# Redesigning a nanobody against SdhE

The target is the FAD assembly factor SdhE from Alphaproteobacteria: MRAWHRGTKEMDLILGGFVDRHAETLADGELDALEALMEEPDQDLYRWVSGAEAVPARHRPMVERIARDFGLSPDH

The starting nanobody, numbered sequentially like the target, is: QVKLEESGGGSVQTGGSLRLTCAASGRTSGLFGMGWFRQAPGKEREFVSGILRSGKETGYADSVKGRFTISRDNAKNTVDLQMNSLKPEDTAIYYCAAARYVRGPLDAERVDYWGQGTQVTVSS

This is the structural model for those sequences.
Amino acid sequence: MRAWHRGTKEMDLILGGFVDRHAETLADGELDALEALMEEPDQDLYRWVSGAEAVPARHRPMVERIARDFGLSPDH
Amino acid sequence: QVKLEESGGGSVQTGGSLRLTCAASGRTSGLFGMGWFRQAPGKEREFVSGILRSGKETGYADSVKGRFTISRDNAKNTVDLQMNSLKPEDTAIYYCAAARYVRGPLDAERVDYWGQGTQVTVSS
């Protein structure tokens, strides 16, 4: 239960906002990558998008895109 | 900005089959979860089935597993629910549901868009 307190609401805002702004212009491969990212735990997603933790190579392109959209740095 | 329209409802006898279709229109590229809920008289709306945009994962309520099959066609923006071996307890209004963001099981609180519903009646 601990993981749900720290990341769920913030990730809903970040991912939901990103989808609202960009989903109609993303390519099919980018939509696939975003779906795969959504399946990861919120705590990991938040740490990746905020730059607090290194992003796994499989997620790096999409996480960097999201972080750039929100003015965040995945590297800190 | 998204409209969901259900079709395929109706009346059948116990053991019969129906196929529900939900057609989505508008800004549909961001609908990462779609599925079906149902509401029987005097009961709360309950999850029936859900499917991810890719189709890689599907979910079913225990009461319908093995009898219902969900499928999704992103080129047509449709989600179908094939309902076999229908029982009187399947009688309900069936609602198409869609969500922009899906983590874990789809529940009513995370649904962003609802259809108007289609009646399914199963007689004994």

All structures and binding effects here are model predictions, so experiments could tell a different story.

1. The first candidate combines T28G and R103H. Binder T28 makes a backbone hydrogen bond to target E24, and R103, in CDR3, forms salt bridges with target D12 and D42. Honestly, the mutant looks like a step backward in predicted binding. No reliable pose emerges. A mostly neutral histidine may serve those acids poorly, though T28G could also contribute.

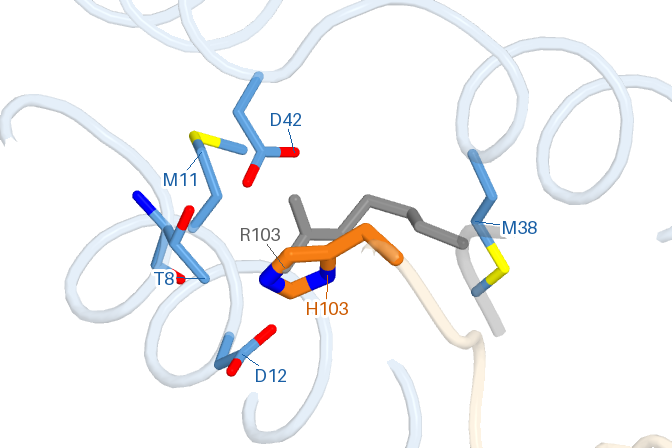
R103H on the earlier design's pose near target D12 and D42, with the old side chain gray, the new one orange and target residues blue. These views use one predicted model apiece and draw its polar contacts as dashes; the text follows the consensus of the predictions, so the two can differ.

2. Next come F32G and P105G. In CDR1, F32 rests against target V19, L31, L34, E35 and M38, while P105 makes no lasting contact. With both mutations, the binder likely ranks above the starting design, and it becomes the best design so far. G32 only grazes target E35 and the pose shifts, bringing binder Y101 against target V19. Less bulk or a looser CDR3 may allow a better fit.

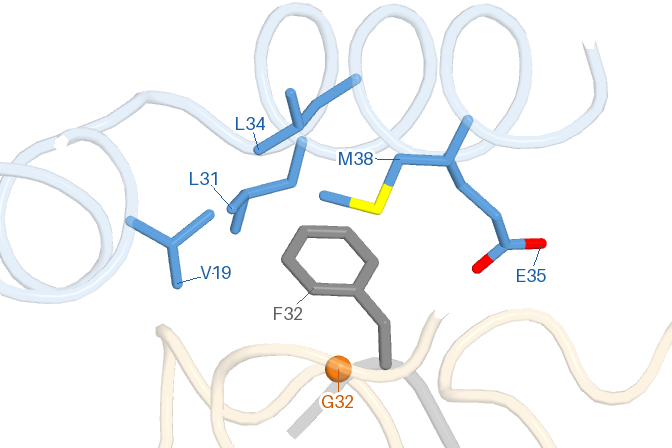
F32G beside target V19, L31, L34, E35 and M38.

3. R100K and R103K swap two CDR3 arginines. R100 pairs with target D20, while R103 now pairs with target D42, touches M38 and L45, and hydrogen-bonds to the M38 and E40 backbones. When the lysines are introduced, the predicted complex is tighter, so both stay. K100 moves onto target A23, and K103 keeps the salt bridge and backbone bonds. Slimmer positive side chains may fit better, though neither mutation is tested alone.

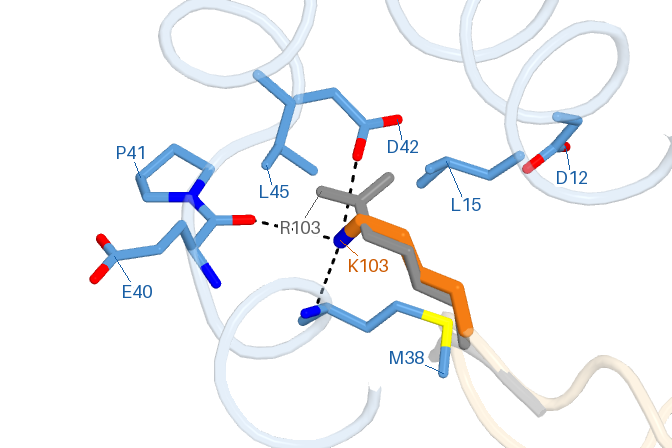
R103K near target M38, E40, D42 and L45.

4. R110S changes the CDR3 arginine that now forms a salt bridge with target D20. It may render the binder far less potent than the best design so far. S110 has no steady contact, and binder K100 leaves target A23. Serine is probably too short, and lacks the charge, to engage the aspartate.

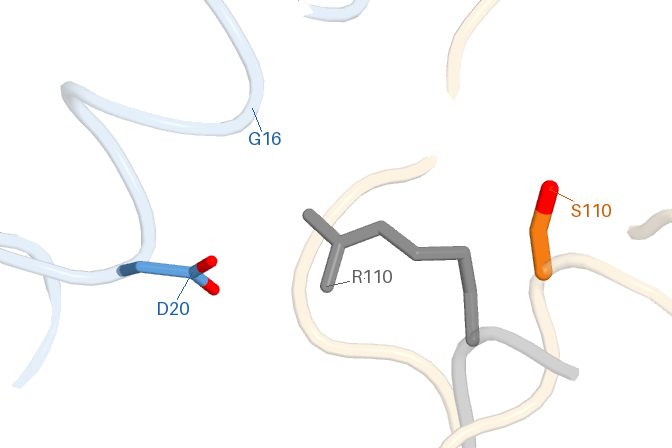
R110S near target G16 and D20.

5. This candidate carries G32T and Y101N. G32 just brushes target E35, whereas Y101 hydrogen-bonds to target D12 and lies across D12, L15, G16, V19 and M38. Honestly, the predictions make this look like a big step backward. The model finds no convincing pose. Asparagine probably cannot cover that largely nonpolar patch, and threonine may add crowding.

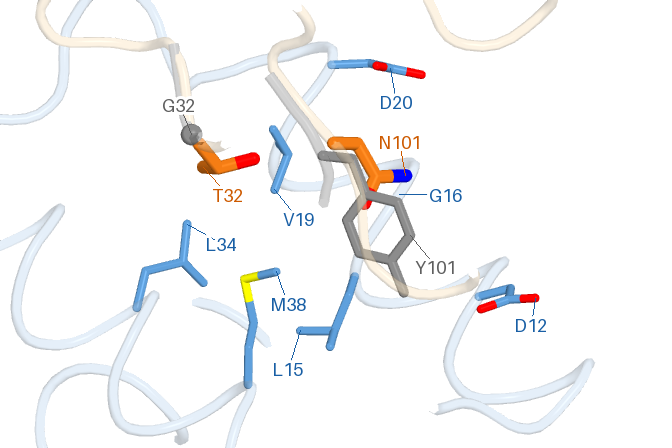
Y101N and G32T around target D12, L15, V19 and M38.

6. E57P replaces a CDR2 glutamate that sits close to target E39, another negative charge. With E57P, the binder likely ranks above the best design so far, and it takes over that role. P57 has no stable target contact, while binder R110 gains a hydrogen bond to the target's G16 backbone. Relief of charge repulsion is a plausible reason, and proline may also stiffen the loop.

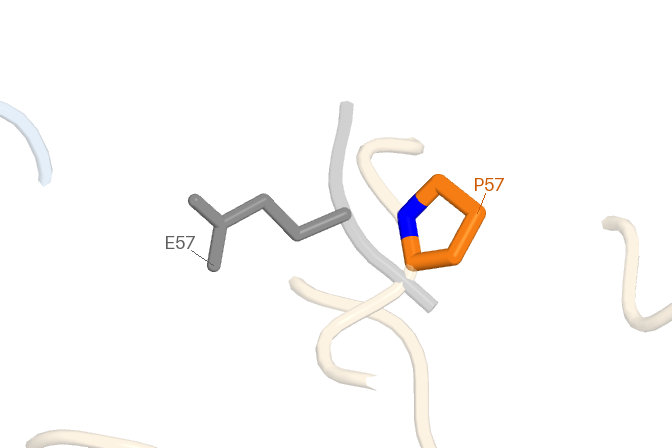
E57P, with no target residue close enough to draw.

7. S29G and L52I come together. S29, in CDR1, skims target E24 and L31, and L52, in CDR2, leans on target E35. When both are introduced, the modelled complex is weaker, so they are dropped. G29 still skims L31 and I52 still meets E35. Such similar contacts do not explain the loss.

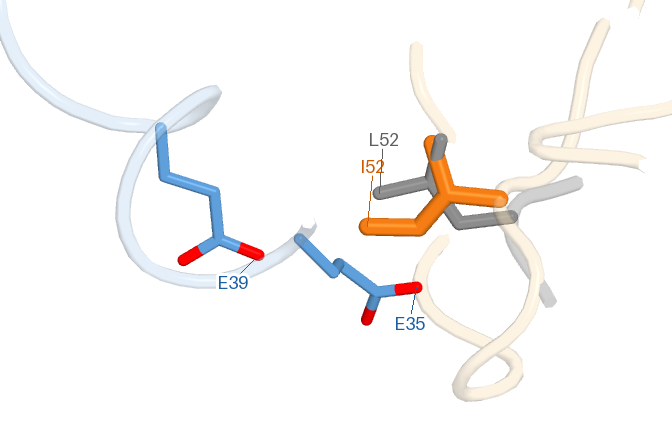
L52I beside target E35 and E39.

8. Y101H and R110K alter the tyrosine spanning the target's nonpolar patch and the arginine holding target G16 and D20. They may render the binder much less potent than the best design so far. H101 touches only target M38, and K110 pairs with target D12 instead. Keeping a ring and a charge seems insufficient when both lose their original grip.

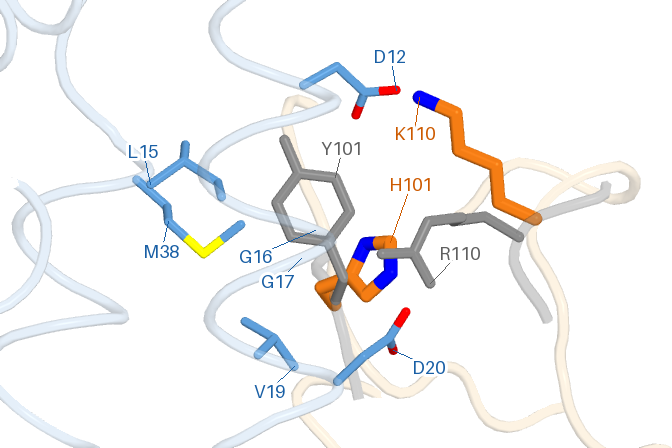
Y101H and R110K near target D12, G16, D20 and M38.

9. G30R and Y101A change a CDR1 glycine that grazes target A23 and E24, along with the patch-covering tyrosine. Honestly, this looks like a major setback for predicted binding. R30 gains contacts, including a salt bridge with target D28, but A101 reaches only target M38. The pose shifts and binder R110 trades target D20 for D12. The new contacts apparently cannot make up for those lost.

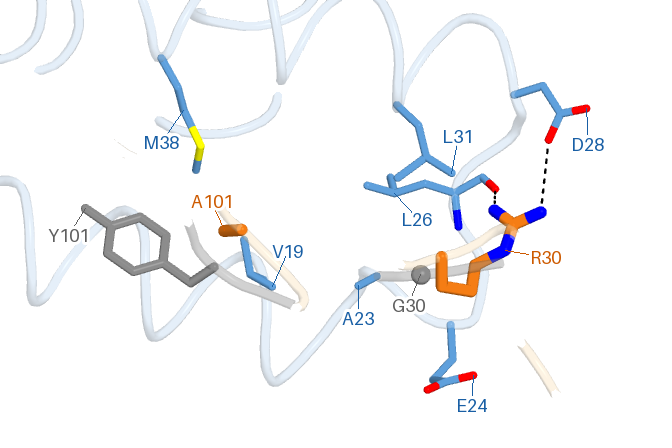
Y101A and G30R near target A23, E24, D28 and M38.

10. G104A adds a methyl group to a CDR3 residue with no steady target contact. With G104A, the binder likely ranks below the best design so far. A104 makes no steady contact either, so the interface offers no explanation. The loop may need glycine's backbone freedom.

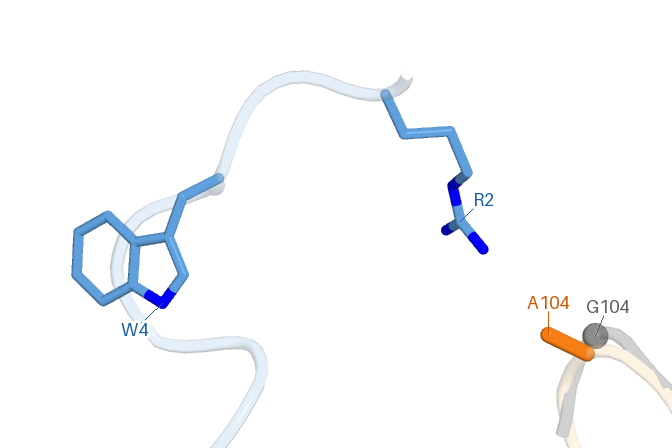
G104A near target R2 and W4.

11. Here the mutations are S54Q and K100R. S54, in CDR2, hydrogen-bonds to target E35 through its backbone and side chain, and K100 rests on target A23. When they are introduced, the computed complex is far weaker. R100 regains target D20 and binder R53 picks up E35, but Q54 turns to target E39. Binder L52 loses E35 and K56 loses its salt bridge with E39, so a disturbed CDR2 may be part of the cost.

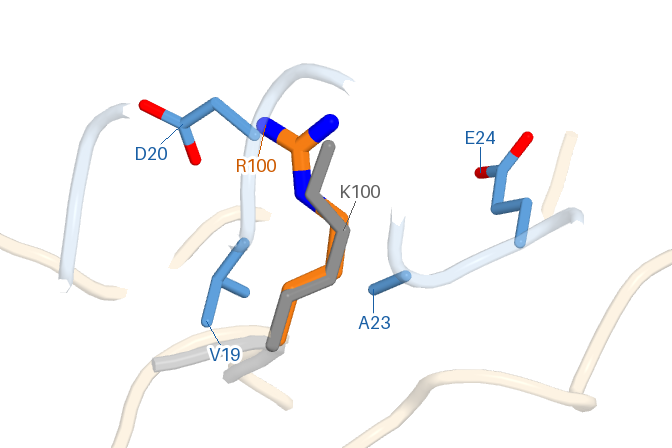
K100R near target V19, D20, A23 and E24.

12. K100G removes the side chain lying on target A23. It may render the binder far less potent than the best design so far. G100 scarcely reaches target V19, and binder R110 loses its bond to target G16. Lysine probably supplies packing and helpful charge near an acidic surface, and may steady the loop.

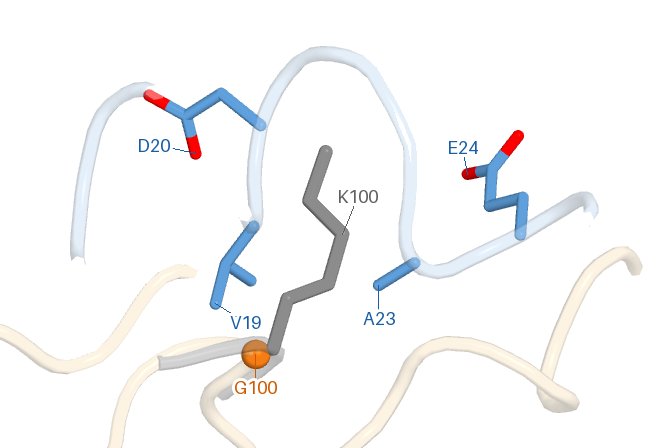
K100G near target V19, D20, A23 and E24.

13. Y101W enlarges the ring that covers the target's nonpolar patch and hydrogen-bonds to target D12. Honestly, the mutant looks like a large step backward in the model. W101 covers the same residues without that hydrogen bond, and binder R110 loses both target G16 and D20. The bigger ring may disturb how CDR3 sits.

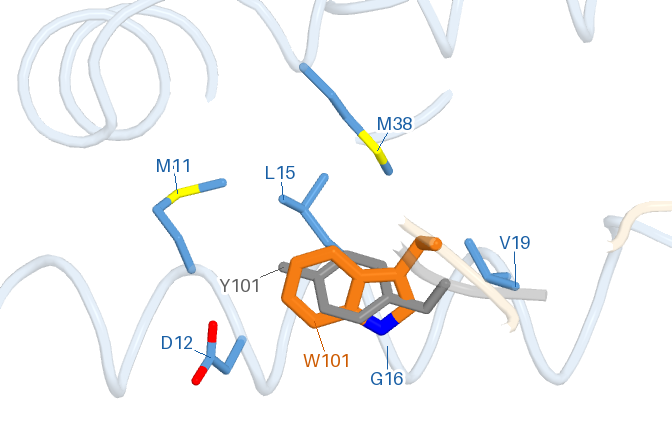
Y101W against target D12, L15, G16, V19 and M38.

14. K100L and Y101R replace the neighbors that contact target A23 and the nonpolar patch, respectively. With this pair, the binder likely ranks far below the best design so far. No dependable pose is found. Moving the positive charge onto a largely nonpolar surface could be costly, though the two effects cannot be separated.

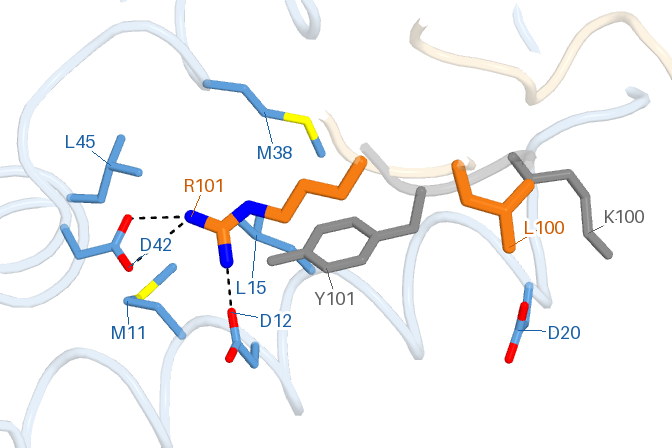
Y101R and K100L around target D12, L15, D20 and M38.

15. R53H and S54E both fall in CDR2. R53 forms salt bridges with target D28 and D32 and touches L31, while S54 holds target E35. When they are introduced, the complex is predicted to be much weaker. The model cannot place the binder with confidence. Trading positive charge for negative probably suits this acidic helix badly.

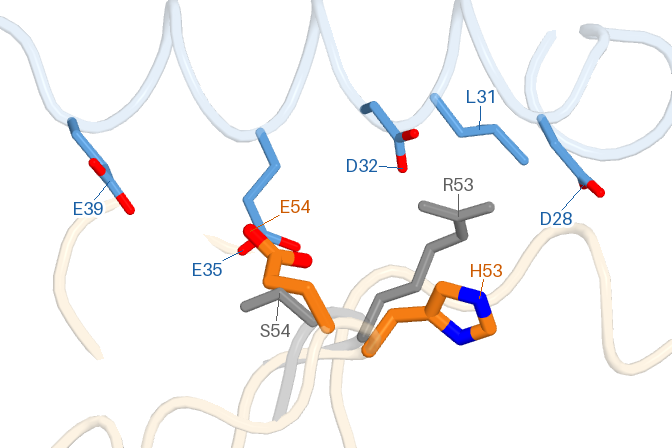
R53H and S54E on the earlier design's pose, near target D28, D32 and E35.

16. K100N and Y101F shorten the residue on target A23 and remove the hydroxyl from the ring beside target D12. They may render the binder far less potent than the best design so far. N100 only brushes target V19, and F101 keeps most of the patch but loses D12. Both lost contacts plausibly matter.

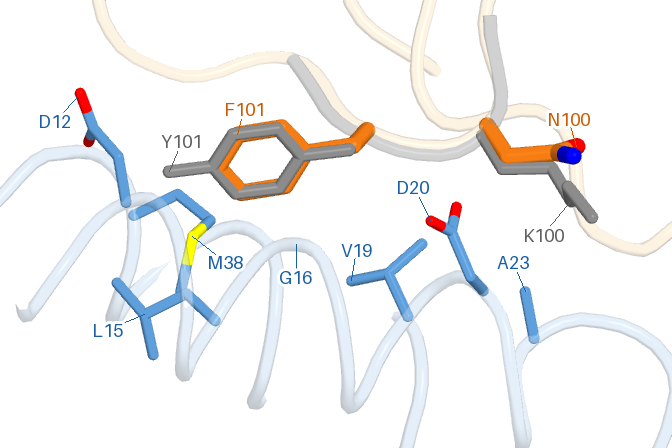
Y101F and K100N near target D12, L15, V19 and A23.

17. Y101F now comes with G30D. Y101 bonds to target D12, and G30 lightly touches target A23 and E24. Honestly, this looks like a step backward for predicted affinity. F101 covers the whole patch without the hydrogen bond, and D30 presses on A23 and E24, bringing like charges together. The loss is smaller than in the previous candidate, hinting that K100N contributed there.

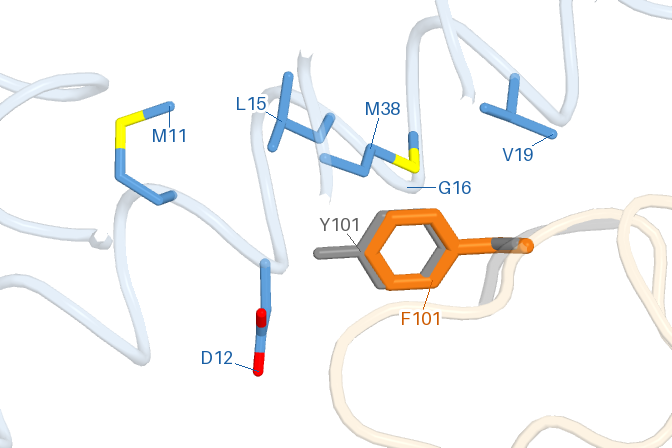
Y101F against target D12, L15, G16, V19 and M38.

18. R27H and K103Y replace a CDR1 arginine that grazes target E24 and the lysine bound to target D42 and the M38 and E40 backbones. With both, the binder likely ranks far below the best design so far. H27 makes no lasting contact. Y103 packs against target L15, M38, D42 and L45 and bonds to the D42 backbone, but lysine's salt bridge and hydrogen bonds are gone. Extra packing seems a poor substitute for charge.

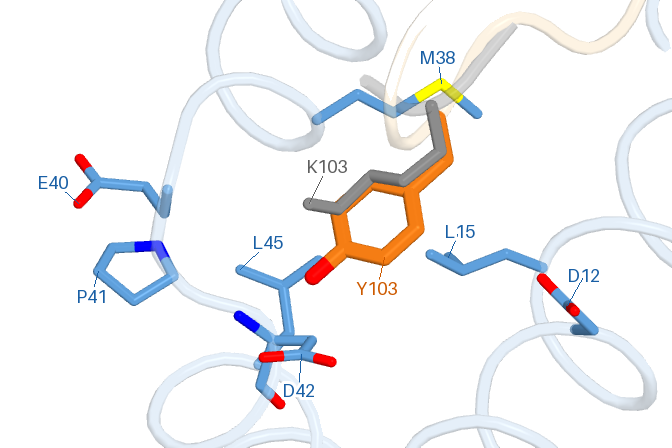
K103Y near target L15, M38, E40, D42 and L45.

The overall best is candidate 6, carrying F32G, E57P, R100K, R103K and P105G. It is predicted to bind far better than the start, with moderate confidence in its interface.

Its sequence is: QVKLEESGGGSVQTGGSLRLTCAASGRTSGLGGMGWFRQAPGKEREFVSGILRSGKPTGYADSVKGRFTISRDNAKNTVDLQMNSLKPEDTAIYYCAAAKYVKGGLDAERVDYWGQGTQVTVSS

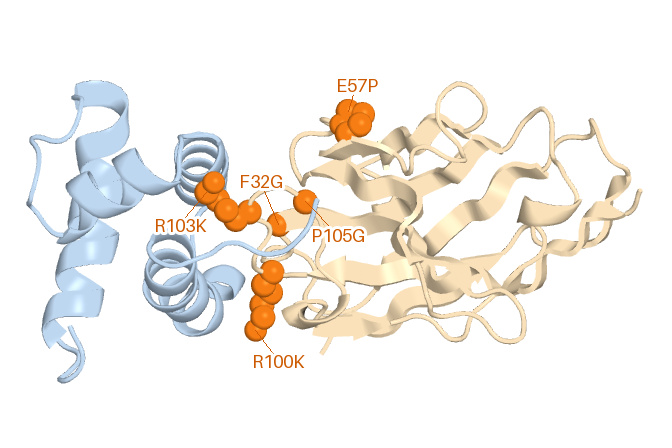
The final complex, with the target pale blue, the binder pale orange and side chains that differ from the start as orange spheres.

The predictions favor a binder that covers SdhE's nonpolar patch and meets the surrounding acids with positive charge. In CDR3, that means tyrosine at 101 to span target L15, G16, V19 and M38 while bonding to D12. It also means lysine at 100 against target A23, lysine at 103 for target D42 and the nearby backbone, and arginine at 110 for target G16 and D20.

In CDR2, the favored design has R53 for target D28 and D32, L52 and the small, polar S54 for target E35, and K56 for target E39, though none of these was changed alone. The predictions also favor keeping binder G104 and the paired glycines at 32 and 105. They argue against new acids facing this surface, removing the positive charges that hold it, and replacing Y101, even with another aromatic.